Interviewer: The target is peroxiredoxin from Halapricum: MYESHHGVGQALEFTLPNVGDGSDRYTAADLQSGSGIALVLLLRNHYCPLSRRKVRRLGERIDQFESEHVPVVAVLPDTVDRASVWGRRYETPFALLADPPADADAGDDAPDRFEAFGDVQEWVPQTPALVVVETYGDEPTVGQIYSGATRQDCPSVEEMLEIARETRLESPNKKPAPAV

The starting minibinder is: MSYRSEEDESEDELARDFYDMMQEVIEALDRENFEDARKLIKQMEKYYGDDYEEELRWLTRLYRERVREYRRRRR

Backbone model:
Amino acid sequence: MYESHHGVGQALEFTLPNVGDGSDRYTAADLQSGSGIALVLLLRNHYCPLSRRKVRRLGERIDQFESEHVPVVAVLPDTVDRASVWGRRYETPFALLADPPADADAGDDAPDRFEAFGDVQEWVPQTPALVVVETYGDEPTVGQIYSGATRQDCPSVEEMLEIARETRLESPNKKPAPAV
Amino acid sequence: MSYRSEEDESEDELARDFYDMMQEVIEALDRENFEDARKLIKQMEKYYGDDYEEELRWLTRLYRERVREYRRRRR
């Protein structure tokens, strides 16, 4: 059973390498969408079977998120080289970002700690975790975070889609999606 | 209710996930990245354990053979 934690309205600012679909660089501004919602999946580490399964299953369902105009991004707290293995293996059809901590040593284990998402991670008891990002303002901000006591408490891909839909309906300041 | 949509992970889907990671271990060994291979195997044992015991034993033997081969070349 996952626990939801309301974020603190923290503004997101980042520019990270992307090894999945899209441009080689991905920024916080790229989360902006007409739906007012984006999803960020915080992954555990390079070796985590559950994190890998989430990325693969999310890729299988990505068309549903696209039809809802909900950008989806996964973030791995690891180097570009190791994240690239995931992008190739799973042929990731969405953004997959590398966010290693600044003090990461090239010869050591994946650190399980994020740099750009480090402050968000303080609200996350376990990874993988889902971060709902609100994009109706001038900059993306952290909304609800879904995580629990164990790694298995991260929402399923079907639950991620439900969460996005329910969050859109509850937004008091929703912006209409522009036609694409 | 004891069954939900997250329990639609069939044995076939679990097997695909396992063998995808097994292939990645083999590729890491081919690149002589023994640390990644070892850590992948350890997490696979933890997550897939009893259901894939034979395959994990084989993978561990392969790992050991490749490390031994590498050390022989560097002696």
């Amino acid at each position: 059973m996952y626990e939801s934690h309301h974020g603190v309205g923290q503004a997101l600012e980042f520019t990270l390498p992307n090894v999945g679909d899209g441009s080689d660089r991905y920024t916080a501004a790229d989360l902006q969408s007409g739906s007012g919602i984006a999803l960020v999946l915080l992954l555990r580490n390079h070796y985590c079977p559950l994190s890998r399964r989430k990325v693969r299953r999310l890729g299988e369902r990505i068309d549903q998120f696209e039809s809802e105009h909900v950008p989806v991004v996964a973030v791995l707290p690891d180097t570009v080289d190791r994240a690239s293995v995931w992008g190739r293996r799973y042929e990731t059809p969405f953004a997959l970002l590398a966010d290693p901590p600044a003090d990461a040593d090239a010869g050591d284990d994946a650190p399980d700690r994020f740099e750009a998402f480090g402050d968000v991670q303080e609200w996350v008891p376990q990874t993988p975790a889902l971060v709902v990002v609100e994009t109706y303002g001038d900059e993306p901000t952290v909304g609800q975070i879904y995580s629990g006591a164990t790694r298995q408490d991260c929402p399923s891909v079907e639950e991620m889609l439900e969460i996005a839909r329910e969050t859109r309906l509850e937004s008091p300041n929703k912006k209409p999606a522009p036609a694409v | 209710m004891s069954y939900r949509s997250e329990e639609d992970e069939s044995e076939d889907e679990l097997a695909r996930d396992f063998y995808d990671m097994m292939q990645e271990v083999i590729e890491a060994l081919d690149r002589e990245n023994f640390e990644d291979a070892r850590k992948l195997i350890k997490q696979m044992e933890k997550y897939y354990g009893d259901d894939y015991e034979e395959e994990l034993r084989w993978l561990t033997r392969l790992y050991r053979e490749r490390v031994r081969e590498y050390r022989r070349r560097r002696r």

Designer: All structures and binding changes here are computed predictions, unconfirmed by measurement.

Interviewer: Take D17T/Y47F. Binder D17 lies against target R53 and forms a salt bridge with R56, while binder Y47 touches target P49 and L50 and hydrogen-bonds to R53. Does this mutant hold on as well as the starting design?

Designer: No, it is predicted to hold on far less well, and no reliable bound arrangement emerges. Losing the carboxylate and the hydroxyl may loosen the grip on those arginines, but the effects can't be separated. The start remains the baseline.

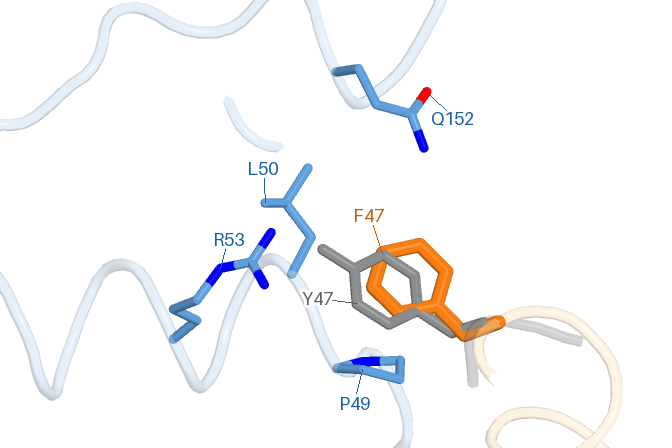
Y47F is overlaid on the earlier pose, with the old side chain gray, the new one orange, and target P49, L50, R53 and Q152 blue. These views use one predicted model apiece and draw its polar contacts as dashes; the discussion ignores those that don't recur across predictions.

Interviewer: What does E9Q/D36I do to binding? Binder E9, in a loop, pairs with target R53. Binder D36, in helix 2, hydrogen-bonds to target Y47 and pairs with R82.

Designer: Predicted binding becomes weaker. Q9 rests against target R57, and I36 only grazes target Y47. Each mutation removes an acid that pairs with an arginine, so either could be responsible.

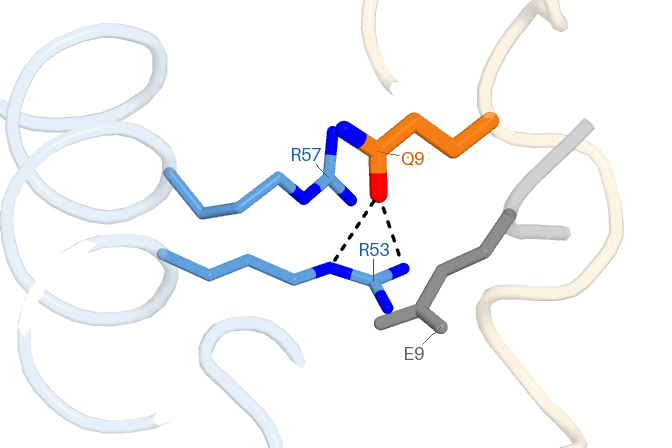
E9Q is shown with target R53 and R57.

Interviewer: D36Y puts a ring at that same position beside target Y47 and R82. Briefly, how does it change binding?

Designer: It erodes modelled binding. Y36 touches and hydrogen-bonds to target H46 instead, and the binder shifts. Binder D20 gains interactions with target R89 and Y90, but binder M21 and Q43 lose target P49. The aspartate may help keep the helices in place.

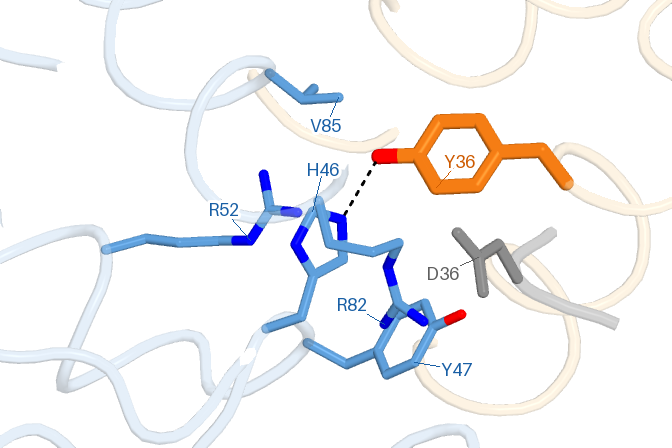
D36Y is shown with target H46, Y47, R52, R82 and V85.

Interviewer: D17E/Q23N alters helix 1, where D17 meets target R53 and R56, and Q23 leans on target R89. Does the mutant hold on as well?

Designer: No, its predicted hold is much poorer. E17 forms a salt bridge with R53 but not R56, and N23 hardly reaches R89. Side-chain length could matter at either position.

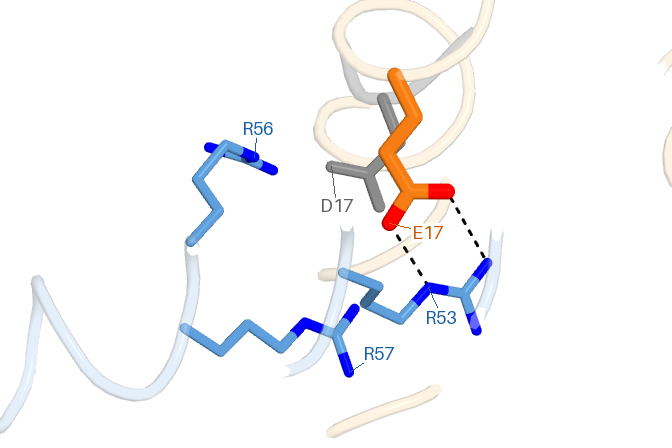
D17E is shown with target R53, R56 and R57.

Interviewer: M21F replaces a helix 1 methionine nestled against target P49 and R52. What is the consequence?

Designer: Computed binding becomes far weaker, with no dependable placement of the binder. A rigid ring may not fit where a flexible chain does.

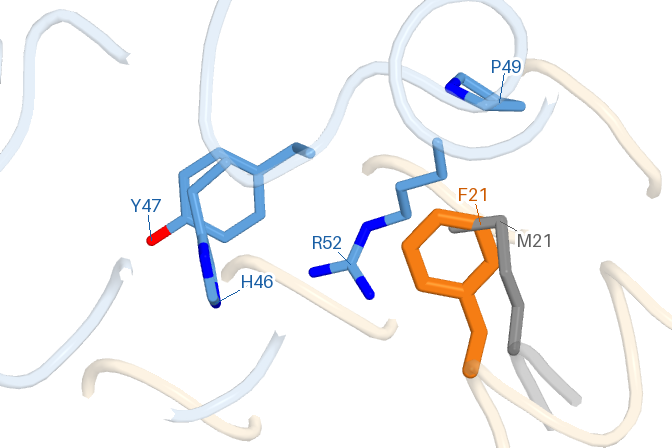
M21F is shown with target H46, Y47, P49 and R52.

Interviewer: Binder L40, in helix 2, sits against target Y47. How does L40Y change binding?

Designer: It sharply erodes predicted binding. There is no trustworthy pose to inspect, but tyrosine is plausibly too large or too polar to replace leucine against that ring.

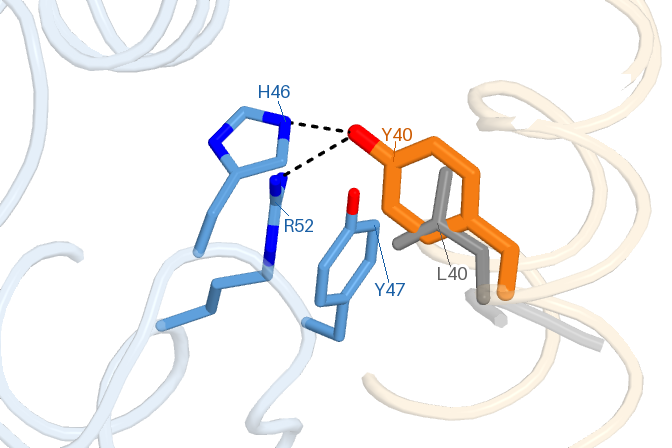
L40Y is shown with target H46, Y47 and R52.

Interviewer: D36E lengthens the binder acid that engages target Y47 and R82. Does it hold on as well as before?

Designer: No, it is expected to hold on far less well, and its placement is uncertain. Isoleucine, tyrosine and glutamate all fare worse here, though isoleucine comes with another mutation. That suggests the site needs aspartate's short reach, since charge alone isn't enough.

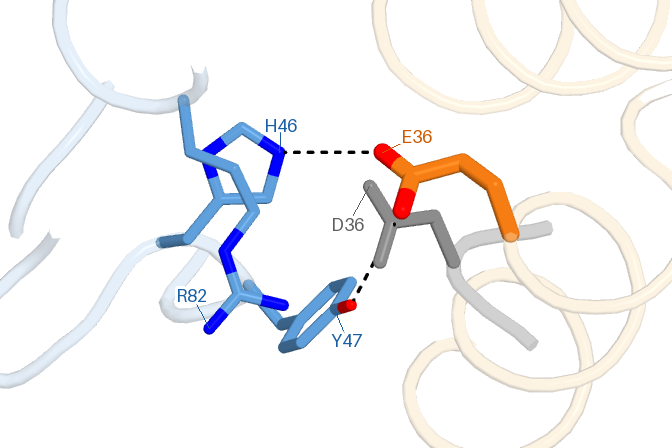
D36E is shown with target H46, Y47 and R82.

Interviewer: S5T changes a binder loop residue that has no lasting target contact. What effect does it have?

Designer: Essentially none; predicted binding is about the same. T5 makes no lasting contact either, which probably explains it. Elsewhere, binder K46 is no longer close to target R151. The baseline is still the starting design.

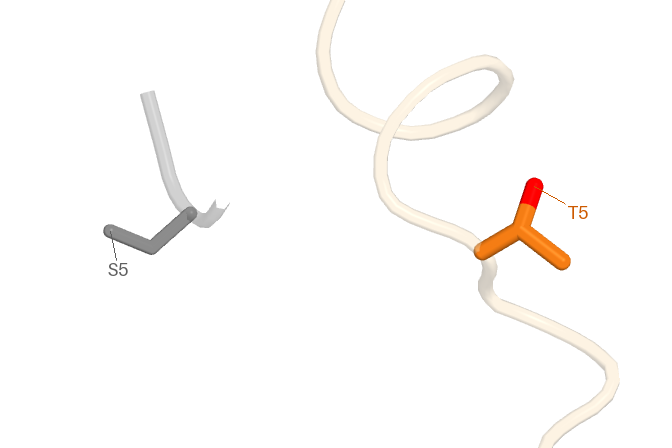
S5T is shown with the old binder overlaid on the new pose and no target residue near enough to draw.

Interviewer: In E9Q/E24W, binder E9 starts out paired with target R53. E24, in helix 1, bridges to target R52 and R89 and touches V85. How does binding change?

Designer: The pair greatly erodes modelled binding. Q9 has no stable contact. W24 spreads across target R52, V85, W86, R89 and Y90, hydrogen-bonding to Y90, and binder D20 gains interactions with R89 and Y90. The broader contact apparently can't replace the lost salt bridges, though neither mutation is isolated.

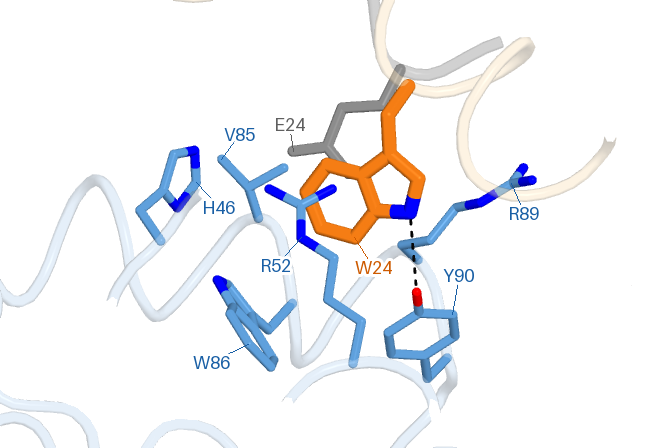
E24W is shown with target H46, R52, V85, W86, R89 and Y90.

Interviewer: Binder K39, in helix 2, lies along target Y47 and pairs with D109. Does K39Y hold on as well?

Designer: No, the prediction is a much weaker hold, without a reliable pose. Tyrosine gives up the positive charge and may also crowd the target's ring.

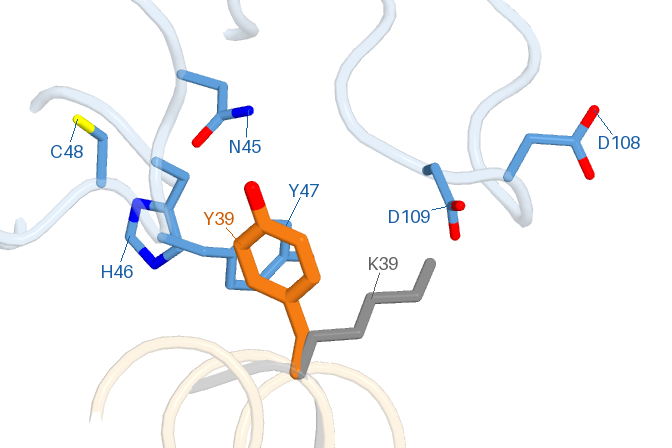
K39Y is overlaid on the earlier pose with target N45, H46, Y47, C48, D108 and D109.

Interviewer: What is the consequence of E6D/K46D? Binder E6 is a loop residue with no persistent contact, and K46, in helix 2, sits near the similarly charged target R151.

Designer: Predicted binding becomes stronger, and this mutant becomes the baseline. D6 brushes target R53, K54 and S156, binder E7 now touches S156, and D46 has no stable contact. Bringing the acidic loop toward basic residues may help, as may removing repulsion. Neither mutation can take sole credit, and S5T also loses the closeness to R151 without any gain.

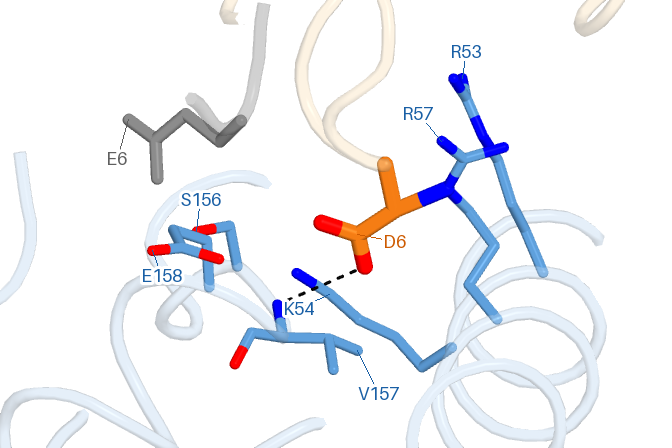
E6D is shown with target R53, K54, R57, S156, V157 and E158, with the old binder overlaid on the new pose.

Interviewer: On this baseline, binder D17 rests on target R53 and forms salt bridges with R53 and R56. How does D17E alone change binding?

Designer: It severely erodes computed binding. E17 keeps those salt bridges, although it no longer lies snugly against R53, and binder R16 loses its pairing with target E60. The contacts don't fully explain so large a drop. Both mutants carrying E17 fare badly, so the extra length probably matters.

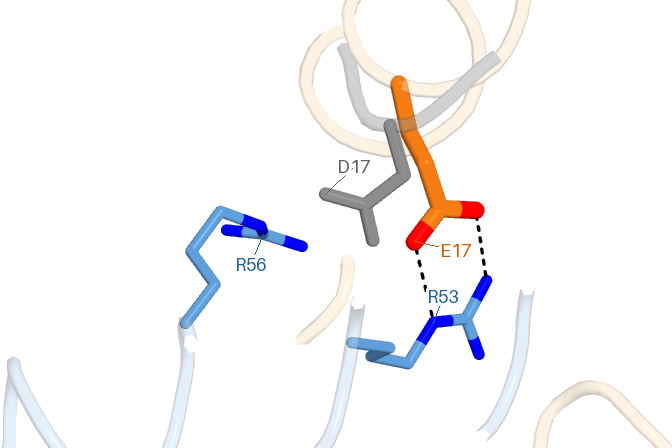
D17E is shown with target R53 and R56.

Interviewer: R16E reverses a charge in helix 1, where R16 pairs with target E60 and lies near target R56. What follows for binding?

Designer: Binding is predicted to strengthen, so R16E joins E6D/K46D in the baseline. E16 forms a salt bridge with R56. Binder E13 also settles against target R57, binder D17 pairs with R57, and binder D20 touches R56. Turning repulsion into attraction in this arginine-rich patch seems to outweigh losing E60.

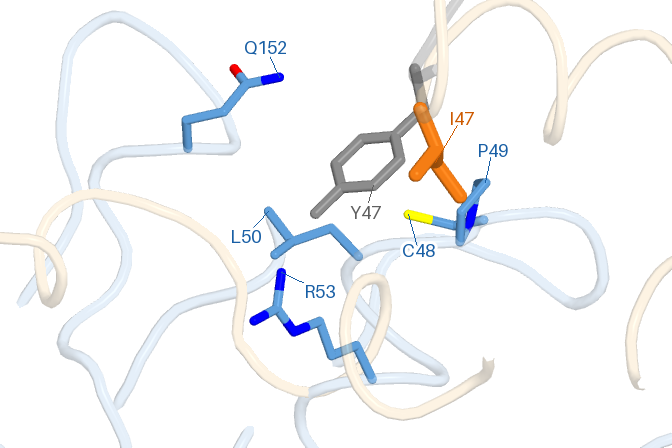
Y47I, from the M21W/Y47I mutant, is overlaid on the earlier pose with target C48, P49, L50, R53 and Q152.

Interviewer: Step back to the E6D/K46D baseline for M21W/Y47I, which comes just before R16E. Binder M21 touches target P49 and R52, and binder Y47 touches target P49 and L50. Does that mutant hold on as well?

Designer: No, its predicted hold is far weaker, with no credible pose. Tryptophan may crowd its site, as phenylalanine might, while isoleucine may cover less surface, but their shares are unknown. Neither mutation is carried into the R16E design.

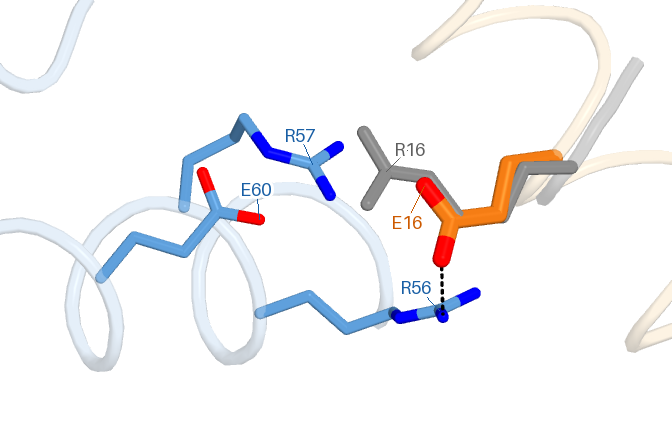
R16E is shown with target R56, R57 and E60.

Interviewer: With R16E in place, binder E24 bridges to target R52 and R89. Briefly, what does E24M do?

Designer: It erodes predicted binding. M24 still touches those arginines but can't pair with their charges. Binder D20 gains a hydrogen bond to target Y90, while binder Y47 stops resting on target R53. As with tryptophan, nonpolar contact seems a poor substitute for the acid.

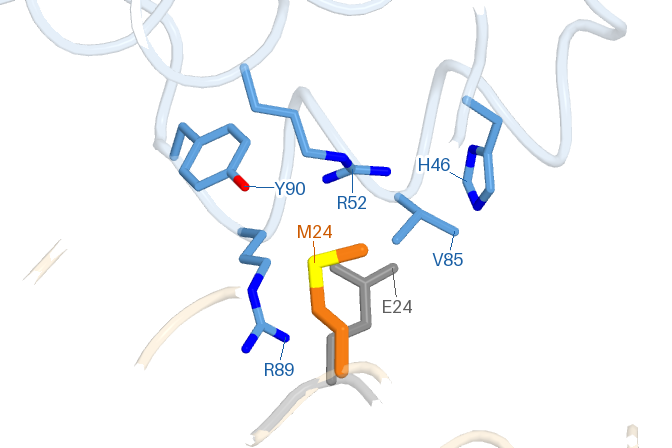
E24M is shown with target H46, R52, V85, R89 and Y90.

Interviewer: Which design is best overall?

Designer: E6D/R16E/K46D, which is predicted to bind far better than the start and has a confidently modelled interface. Its sequence is: MSYRSDEDESEDELAEDFYDMMQEVIEALDRENFEDARKLIKQMEDYYGDDYEEELRWLTRLYRERVREYRRRRR

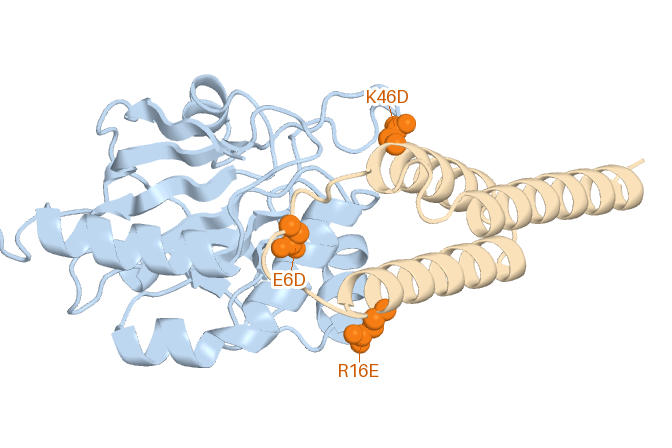
The final complex shows the target in pale blue and the binder in pale orange, with side chains that differ from the start as orange spheres.

Interviewer: What does this target want from a binder?

Designer: The predictions favor an acidic face against its basic residues. Binder D6 pairs with target R53 and K54. Binder E13, E16, D17 and D20 engage the patch formed by target R53, R56 and R57. Binder E24 bridges to target R52 and R89, with binder D20 and E27 also reaching R89. Length matters as well as charge: aspartate is favored over glutamate at binder positions 17 and 36, the latter meeting target Y47 and R82.

They also favor keeping binder M21's flexible chain and binder Y47's ring around target P49, and binder K39 and L40 against target Y47. They argue against aromatic replacements at binder positions 21, 36, 39 and 40, an uncharged residue at 24, and a positive charge at 16, beside target R56.